Biochemist: The target is an RNA polymerase sigma factor from Streptomyces, possibly just one domain of it. The site is mostly helical, with hydrophobic side chains flanked by charged ones.

Target sequence: MTVGPPGVGTRDGDREESDARVIERSRDEPELFAVLYDRYADTVHRYAARRLGPEAAEDLMAETFVTAFQRRHTYDLERADARPWLFGIATNLVGRHRRAEARRFRALARLPAPVEHEEAVADRAVV

Starting binder, a nanobody: QVQLVESGGGLVQAGGSLRLSCAASGSTSVFYEEGWYRQAPGKERELVAAINPDGDIDYADSVKGRFTISRDNAKNTVYLQMNSLKPEDTAVYYCNFLRINFKFRGQPFRNYWGKGTPVTVSS

In silico complex, binder last:
């Protein structure tokens, strides 16, 4: 087999390669983008959880990496570290999510409040 | 869970044509890349053609100008039109769909393979 399935006992991420090198190679071999994902998914998830709470964090982390993957062809390859790029994308998505959440909260304020025994999202802690 | 079903293989004379199809059933997951690979007896599996959603198409040099890959997104089906067939094209042809889902922490990329459809080109 000339092309192995991702995550099935073949190519593991090459930790010695810079993020830029990984992104460059992923332009021709998309599965190699998994190396960037493996490096930074947990970090992006923690960032998202701190900003939006745990329920939204998984979706925001996933959306960050979909966006990054779609933009891999335009990444500035002179930047060896992709973290500023990934966090730029994540920060933009947090902003979009917070604006949508604020609209939802304004709509809910016209209705009786739900029972308050459930775990609060971080947004609700700001009075 | 995705299952791929190939069809359209068979026996054909050199110079003839065949059209392979591969339909994905089950989940309607987003796929990034669909393609065809082939494996002749005693040889390693090789890429024949691949297409991605960006419209980029990659053909093996040995089939350029003779084979055309296409897809029907509504049917989750990919096709391989094989013209001007040669005895050297004799192989089992496998379709492959690459699924992307970054919510799956362990495997953001997953390949799905068909069982294969034999193609024999007689001289």
């Amino acid at each position: 087999m000339t092309v192995g399935p991702p995550g099935v006992g073949t190519r593991d991420g090459d930790r010695e390669e810079s993020d830029a090198r990984v992104i460059e190679r992923s332009r021709d071999e998309p599965e190699l983008f998994a190396v960037l994902y493996d490096r930074y998914a947990d970090t992006v998830h923690r960032y998202a959880a701190r900003r939006l709470g745990p329920e939204a964090a998984e979706d925001l982390m996933a959306e960050t990496f979909v966006t990054a993957f779609q933009r891999r062809h335009t990444y500035d390859l002179e930047r060896a570290d992709a973290r500023p790029w990934l966090f730029g994308i994540a920060t933009n998505l947090v902003g979009r999510h917070r604006r949508a959440e604020a609209r939802r909260f304004r709509a809910l304020a016209r209705l009786p409040a739900p029972v308050e025994h459930e775990e609060a999202v971080a947004d609700r802690a700001v009075v | 869970q995705v299952q791929l079903v190939e069809s359209g293989g068979g026996l054909v004379q050199a110079g003839g044509s065949l059209r392979l199809s591969c339909a994905a059933s089950g989940s309607t997951s987003v796929f990034y890349e669909e393609g065809w690979y082939r494996q002749a007896p005693g040889k390693e599996r090789e890429l024949v053609a691949a297409i991605n959603p960006d419209g980029d198409i990659d053909y093996a040099d040995s089939v350029k100008g003779r084979f055309t890959i296409s897809r029907d997104n509504a049917k989750n089906t990919v096709y391989l039109q094989m013209n001007s067939l040669k005895p050297e094209d004799t192989a089992v042809y496998y379709c492959n769909f690459l699924r992307i889902n970054f919510k799956f922490r362990g495997q953001p990329f997953r390949n799905y393979w068909g069982k294969g459809t034999p193609v024999t080109v007689s001289s």

Structural biologist: Every structure and binding effect here comes from computation, not measurement. Numbering runs sequentially along each chain, not by an antibody scheme. Mutations are always in the binder, and each variant is built on and compared with the reference, the best design so far.

Biochemist: In CDR3, Phe102 lies against target Phe33, Tyr37, Ala62, Phe65, Val66 and Phe69, while Pro108 and Phe109 cover the patch around target Ala34. Does combining p.Phe102Leu, p.Pro108Met and p.Phe109Lys strengthen binding?

Structural biologist: No, predicted binding gets much weaker, and the binder cannot be placed reliably. Removing two rings and bringing a charge to a hydrophobic surface probably hurts, though the effects cannot be separated.

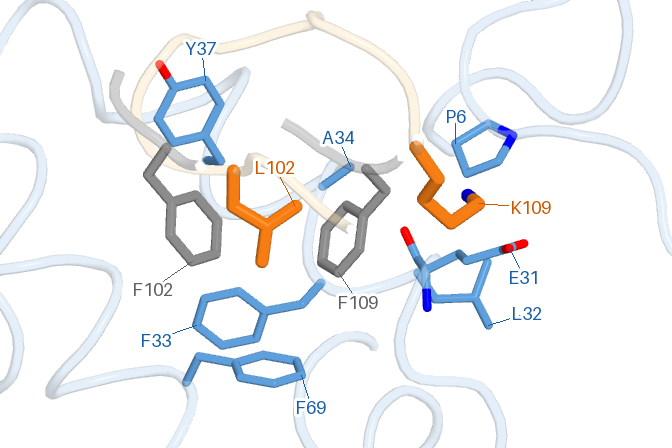
Mutations p.Phe102Leu and p.Phe109Lys are overlaid on the reference pose, with old side chains gray, new ones orange, and target residues including Phe33, Tyr37 and Phe69 blue. Each close-up shows one of several predicted models, with close polar atoms joined by dashes; the text goes by what most predictions agree on, which may be fewer bonds.

Biochemist: Binder Leu98 and Asn111 contact target Glu31, and Lys103 forms a salt bridge with target Asp59. Is the p.Leu98Val, p.Lys103Ser, p.Asn111Arg variant a poorer binder than the reference?

Structural biologist: Yes, it is predicted to be poorer. Its pose is uncertain, but serine cannot keep that salt bridge, which may contribute.

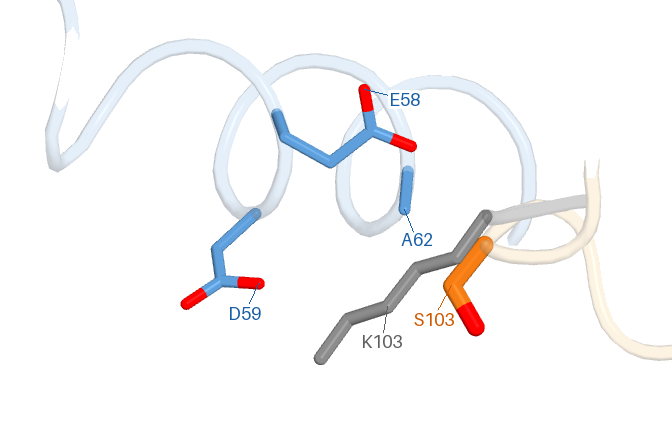
Mutation p.Lys103Ser is shown beside target Glu58, Asp59 and Ala62.

Biochemist: Tyr32 in CDR1 touches target Pro30 and Phe69 and hydrogen-bonds to target Arg72, and Leu98 rests against target Glu31. What is the verdict on p.Tyr32Arg with p.Leu98Phe: tighter, looser or the same?

Structural biologist: Much looser in the prediction, with no dependable pose. Target Arg72 might repel the new arginine, or phenylalanine might crowd the interface.

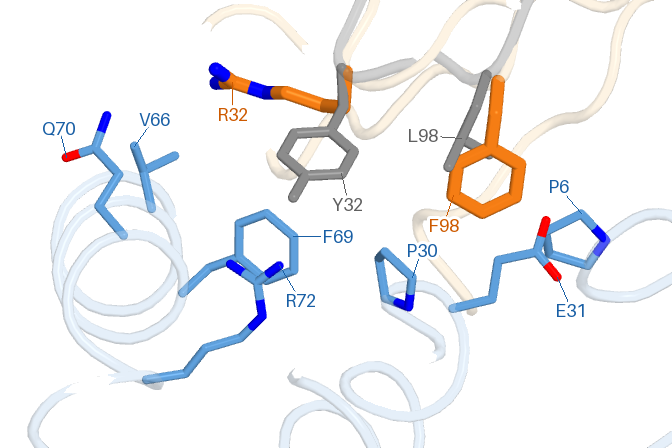
Mutations p.Tyr32Arg and p.Leu98Phe are overlaid on the reference pose near target Pro30, Glu31, Phe69 and Arg72.

Biochemist: Take binder Tyr32 again, along with Lys103, which meets target Asp59 and Ala62. Is binding preserved with p.Tyr32His and p.Lys103Arg?

Structural biologist: Preserved and improved, as modelled, so this becomes the reference. Arg103 keeps both contacts, and His32 makes a backbone hydrogen bond with target Gln70. The binder shifts, losing some CDR3 contacts, but its Glu33 gains a salt bridge with target Arg72. The smaller ring may allow this repositioning, though either mutation could account for the gain.

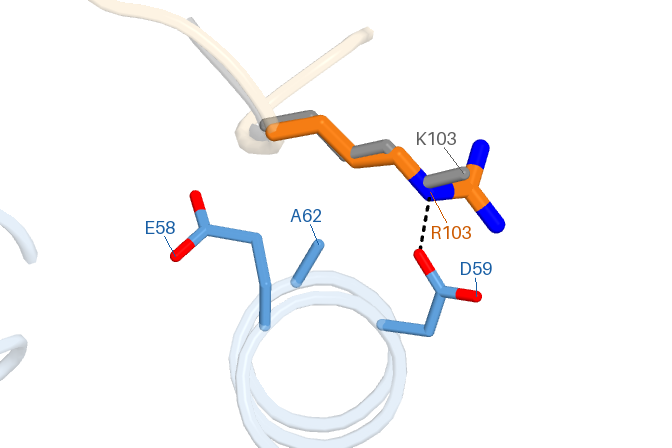
Mutation p.Lys103Arg is shown with target Glu58, Asp59 and Ala62.

Biochemist: Binder Phe102 now sits among target Tyr37, Ala62, Phe65 and Val66, Arg103 pairs with target Asp59, and Asn111 hydrogen-bonds to target Glu31. Do p.Phe102Tyr, p.Arg103Asn and p.Asn111Tyr strengthen binding?

Structural biologist: No, computed binding is far weaker, and no clear pose emerges. Burying a hydroxyl and losing a charge pair are plausible costs.

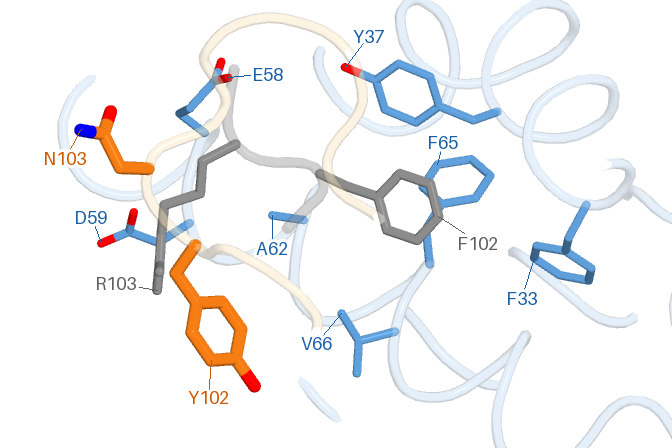
Mutations p.Phe102Tyr and p.Arg103Asn are overlaid on the reference pose near target Tyr37, Asp59 and Phe65.

Biochemist: In CDR2, Asp56 grazes target Gln70, Arg71 and His73, and Tyr59 makes a backbone hydrogen bond with target Arg27. Binder Phe109 covers target Pro30, Glu31, Ala34 and Phe69. Do p.Asp56Gly, p.Tyr59Trp and p.Phe109Tyr make a poorer binder?

Structural biologist: Yes, far poorer by prediction. Without a trustworthy pose, I can only suggest that the largely nonpolar patch tolerates a hydroxyl badly, or that CDR2 changes shape.

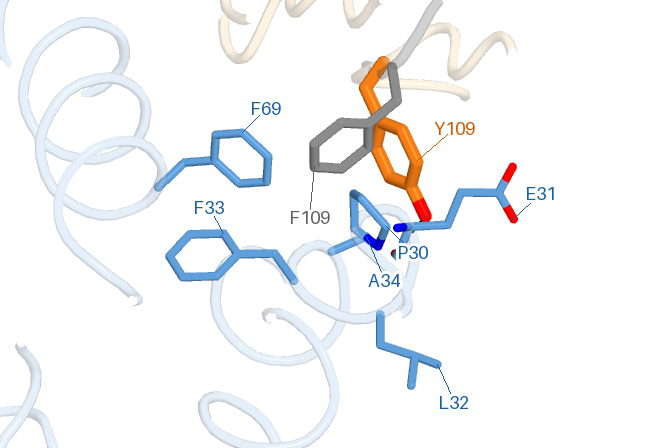
Mutation p.Phe109Tyr is shown against target Pro30, Glu31, Ala34 and Phe69.

Biochemist: Starting from those same contacts, are p.Asp56Gly, p.Tyr59Met and p.Phe109Leu together tighter, looser or the same?

Structural biologist: Much looser, as computed. Leu109 still reaches target Ala34 and Phe69, but Gly56 and Met59 make no lasting contact, and binder His32 loses its bond to target Gln70. Lost polar anchoring may matter alongside the lost ring.

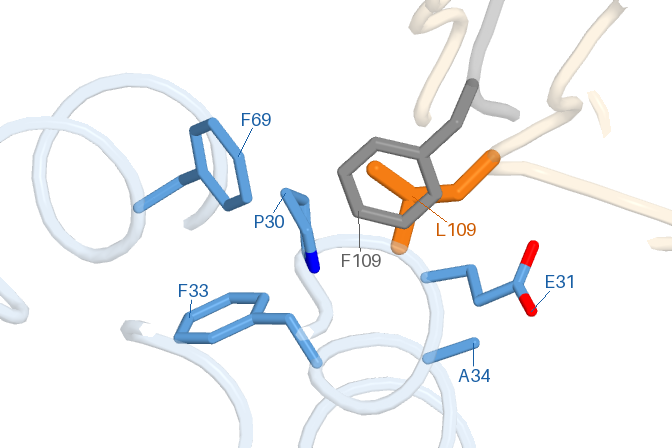
Mutation p.Phe109Leu is shown with target Glu31, Phe33, Ala34 and Phe69.

Biochemist: Binder Glu33 pairs with target Arg72, Leu98 touches target Phe69, and Phe102 occupies its hydrophobic pocket. Is binding preserved with p.Glu33Ile, p.Leu98Ile and p.Phe102Arg?

Structural biologist: No, predicted binding falls sharply, and the placement is unresolved. Losing a salt bridge while pushing a charge into a nonpolar pocket is probably expensive.

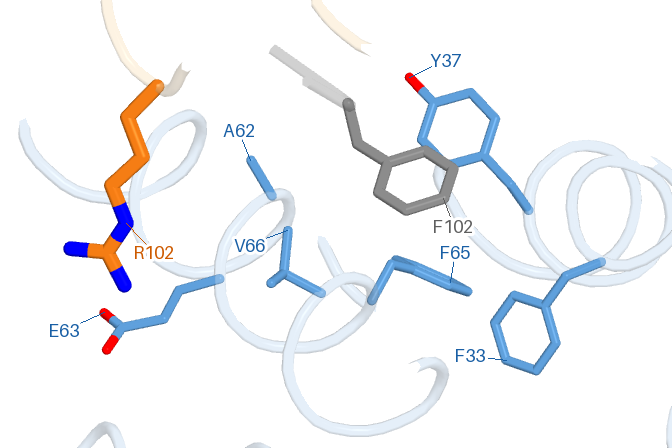
Mutation p.Phe102Arg is overlaid on the reference pose among target Phe33, Tyr37, Phe65 and Val66.

Biochemist: Return to binder Tyr59, by target Arg27, and Phe109, on the patch around target Ala34. Does p.Tyr59Met with p.Phe109Tyr strengthen binding?

Structural biologist: No, it is expected to be much weaker, again without a reliable pose. Binder Asp56 is intact, so such a loss doesn't require changing it. Either of the two mutations could be responsible.

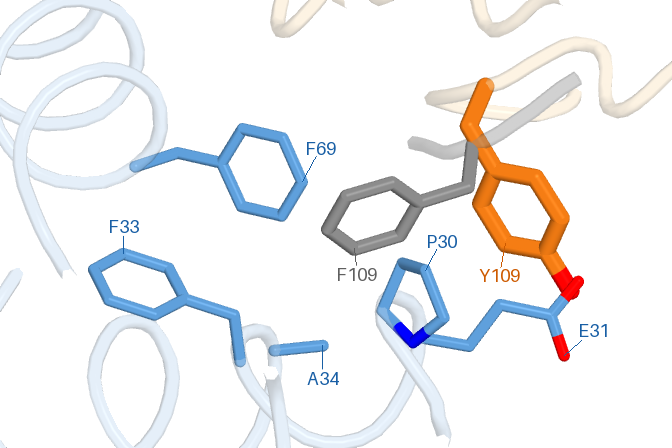
Mutation p.Phe109Tyr is overlaid on the reference pose beside target Pro30, Ala34 and Phe69.

Biochemist: In CDR2, Pro53 brushes target Gln70, while Asp58 pairs with target Arg27 and touches target His73. Phe104 in CDR3 has no stable partner. Is the p.Pro53Ser, p.Asp58Asn, p.Phe104Pro variant a poorer binder?

Structural biologist: No, it is predicted to be far better, and becomes the reference. Ser53 hydrogen-bonds to target Gln70, Asn58 hydrogen-bonds to target Asp28 and the Arg27 backbone, and Pro104 settles against target Glu58 and Met61. A neutral amide may suit an acidic neighbour better than a carboxylate does, and proline may stiffen CDR3, but the credit belongs to the set.

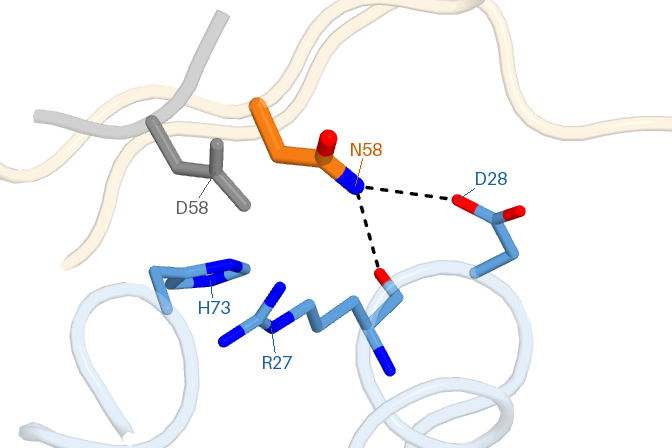
Mutation p.Asp58Asn is shown with target Arg27, Asp28 and His73.

Biochemist: In CDR3, Ile100 touches target Val66 and Phe69, while Gly106 and Gln107 make no consistent contact. What is the verdict on p.Ile100Val, p.Gly106Ser and p.Gln107Ser?

Structural biologist: Tighter in the prediction, so all three join the reference. Val100 keeps the same partners and neither serine gains one, so the contacts don't explain the improvement.

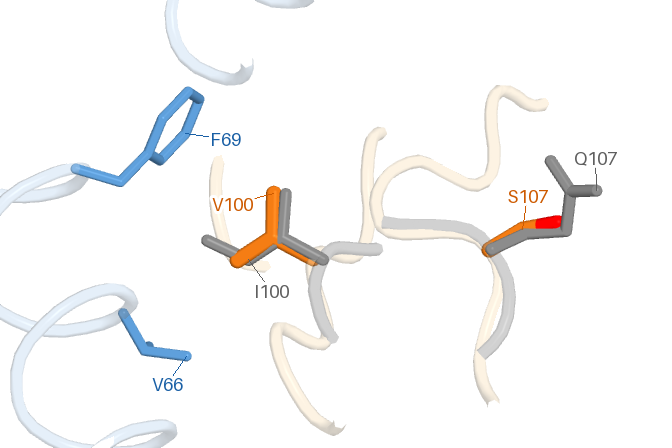
Mutations p.Ile100Val and p.Gln107Ser are shown with target Val66 and Phe69.

Biochemist: Binder Asn58 bonds to target Arg27 and Asp28, Leu98 touches target Pro30 and Phe69, and Phe102 fills its pocket. Is binding preserved with p.Asn58Asp, p.Leu98His and p.Phe102Leu?

Structural biologist: No, modelled binding is greatly reduced, and the pose moves. His98 keeps its partners, but Asp58 lacks both hydrogen bonds, and Leu102 reaches only target Tyr37 and Ala62. The missing bonds and an underfilled pocket probably both count.

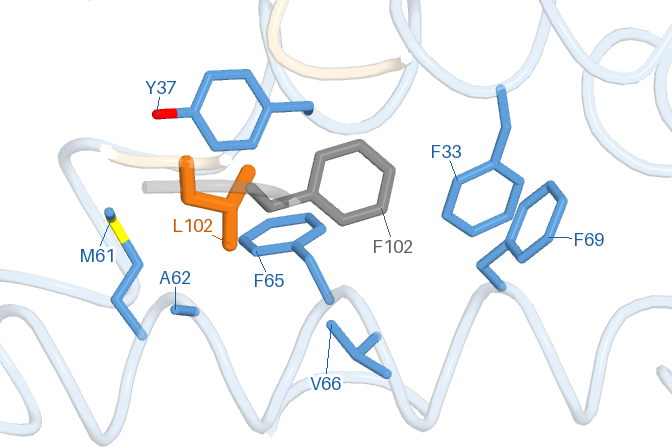
Mutation p.Phe102Leu is shown among target Phe33, Tyr37, Ala62, Phe65 and Val66.

Biochemist: Binder His32 bonds to and leans on target Gln70, and Pro104 meets target Glu58 and Met61. Does p.His32Ser with p.Pro104Phe strengthen binding?

Structural biologist: No, predicted binding gets weaker. Ser32 only skims target Gln70, Phe104 finds no steady partner, and binder Val100 loses target Val66. Both replaced residues seem to help seat the loops.

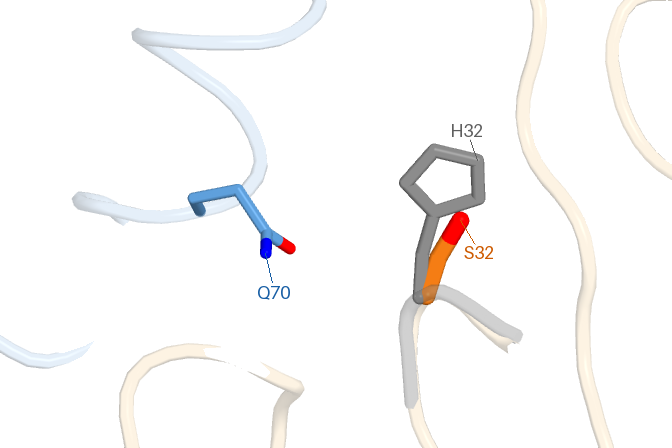
Mutation p.His32Ser is shown beside target Gln70, with the reference overlaid on the variant's pose.

Biochemist: Binder Arg103 pairs with target Asp59, and Phe109 still covers the patch around target Ala34. Is the p.Arg103Lys, p.Phe109Leu variant a poorer binder?

Structural biologist: Yes, poorer as computed. Lys103 keeps the salt bridge, while Leu109 loses target Ala34 but holds the other partners. Reduced coverage is a plausible cause, although contacts also rearrange elsewhere.

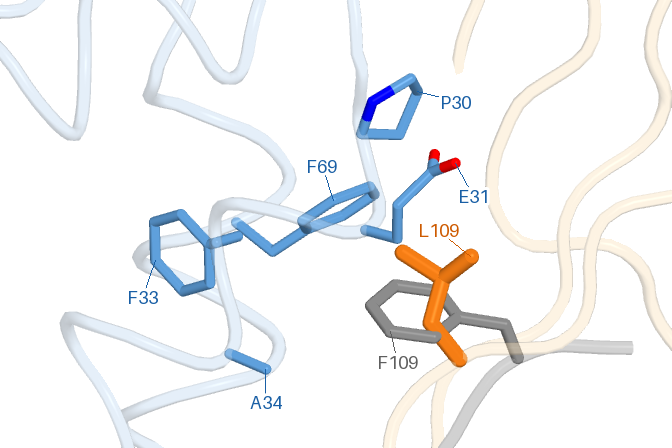
Mutation p.Phe109Leu is shown against target Pro30, Glu31, Ala34 and Phe69.

Biochemist: With binder His32 on target Gln70 and Asp56 now against target His73, is p.His32Tyr plus p.Asp56Ser tighter, looser or the same?

Structural biologist: Far looser, by prediction. Tyr32 lies against target Val66 instead, Ser56 has no regular contact, and binder Asn58 loses both hydrogen bonds. The larger ring may displace neighbouring CDR2.

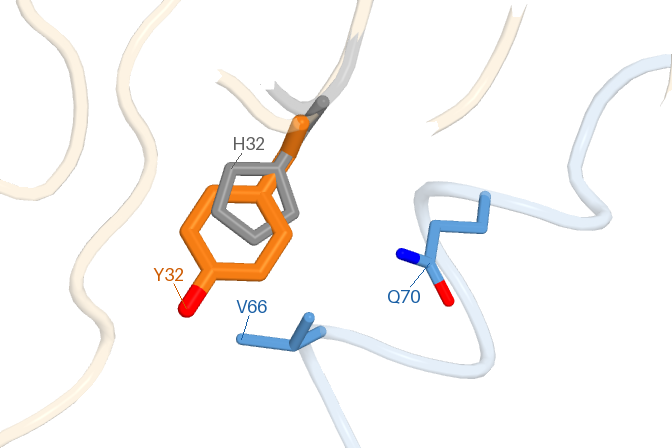
Mutation p.His32Tyr is shown with target Val66 and Gln70.

Biochemist: Binder Phe102 and Phe109 span the hydrophobic face, including target Tyr37, Phe65 and Phe69. Is binding preserved with p.Phe102Ser and p.Phe109Asn?

Structural biologist: No, it is predicted to drop steeply. The binder shifts, and both new residues make only glancing contacts. Small polar side chains presumably cannot bury that face.

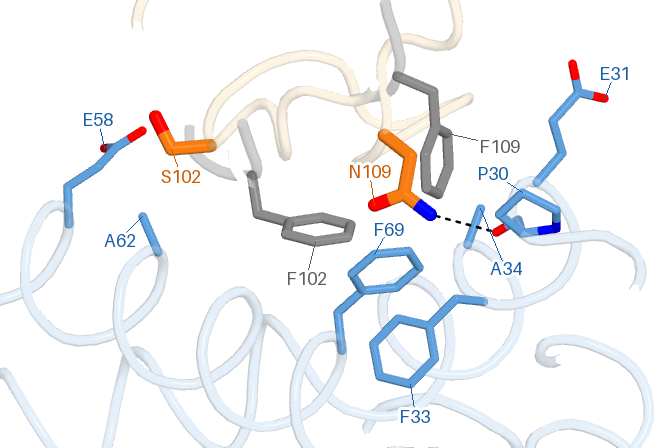
Mutations p.Phe102Ser and p.Phe109Asn are shown near target Glu31, Ala34, Glu58 and Ala62.

Biochemist: Binder His32 and Asn52 both hydrogen-bond with target Gln70, and Asn58 with target Arg27 and Asp28. Do p.His32Tyr, p.Asn52Thr and p.Asn58Tyr strengthen binding?

Structural biologist: No, computed binding gets much weaker. The new residues touch target Val66, Gln70 and His73 respectively, but those hydrogen bonds all disappear. Packing alone seems a poor substitute at this polar edge.

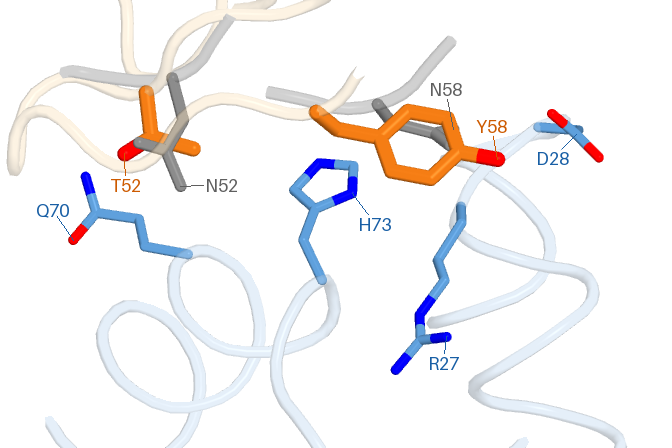
Mutations p.Asn58Tyr and p.Asn52Thr are shown with target Arg27, Asp28, Gln70 and His73.

Biochemist: Binder Glu33 engages target Arg72 and His73, Asn58 holds target Arg27 and Asp28, and Phe102 sits in its pocket. Do p.Glu33Gln, p.Asn58Gln and p.Phe102Ser make a poorer binder?

Structural biologist: Yes, a far poorer one in the prediction, with an altered pose. The replacements merely rest against target Phe69, His73 and Glu58 respectively. The vacated pocket probably compounds the loss of the salt bridge and hydrogen bonds.

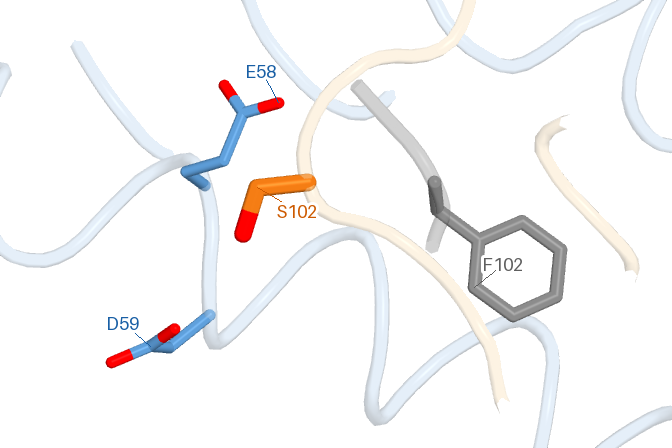
Mutation p.Phe102Ser is shown near target Glu58 and Asp59, with the reference overlaid on the variant's pose.

Biochemist: Which design comes out best overall?

Structural biologist: The one carrying p.Tyr32His, p.Pro53Ser, p.Asp58Asn, p.Ile100Val, p.Lys103Arg, p.Phe104Pro, p.Gly106Ser and p.Gln107Ser. It is predicted to bind far better than the starting design, and its interface is modelled with confidence.

Final sequence: QVQLVESGGGLVQAGGSLRLSCAASGSTSVFHEEGWYRQAPGKERELVAAINSDGDINYADSVKGRFTISRDNAKNTVYLQMNSLKPEDTAVYYCNFLRVNFRPRSSPFRNYWGKGTPVTVSS

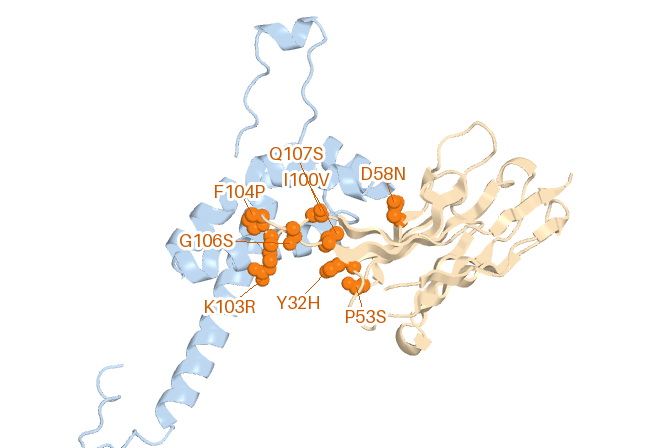
The whole final complex shows the target in pale blue and the binder in pale orange, with side chains that differ from the start as orange spheres.

Biochemist: So what does this target want from a binder?

Structural biologist: The predictions favor a hydrophobic CDR3 centre with a closely matched polar rim, though mutations always come in groups here, so individual preferences are inferences. At the centre, binder Phe102 fills the pocket of target Phe33, Tyr37, Ala62, Phe65 and Val66. Binder Phe109 covers target Pro30, Ala34 and Phe69, supported by the binder's aliphatic Leu98 and Val100.

Around the rim, they favor binder His32, Asn52 and Ser53 hydrogen-bonding with target Gln70, a neutral Asn58 facing target Arg27 and Asp28, and Asn111 facing target Glu31. Binder Glu33 and Arg103 supply opposite charges to target Arg72 and Asp59, and a compact Pro104 fits by target Met61.

They argue against small, polar or charged replacements for the two phenylalanines, and even leucine or tyrosine there appears only in variants with weaker predicted binding. They also disfavor removing the charge pairs, or trading the rim's hydrogen bonds for bulk, as with tyrosine at binder positions 32 and 58.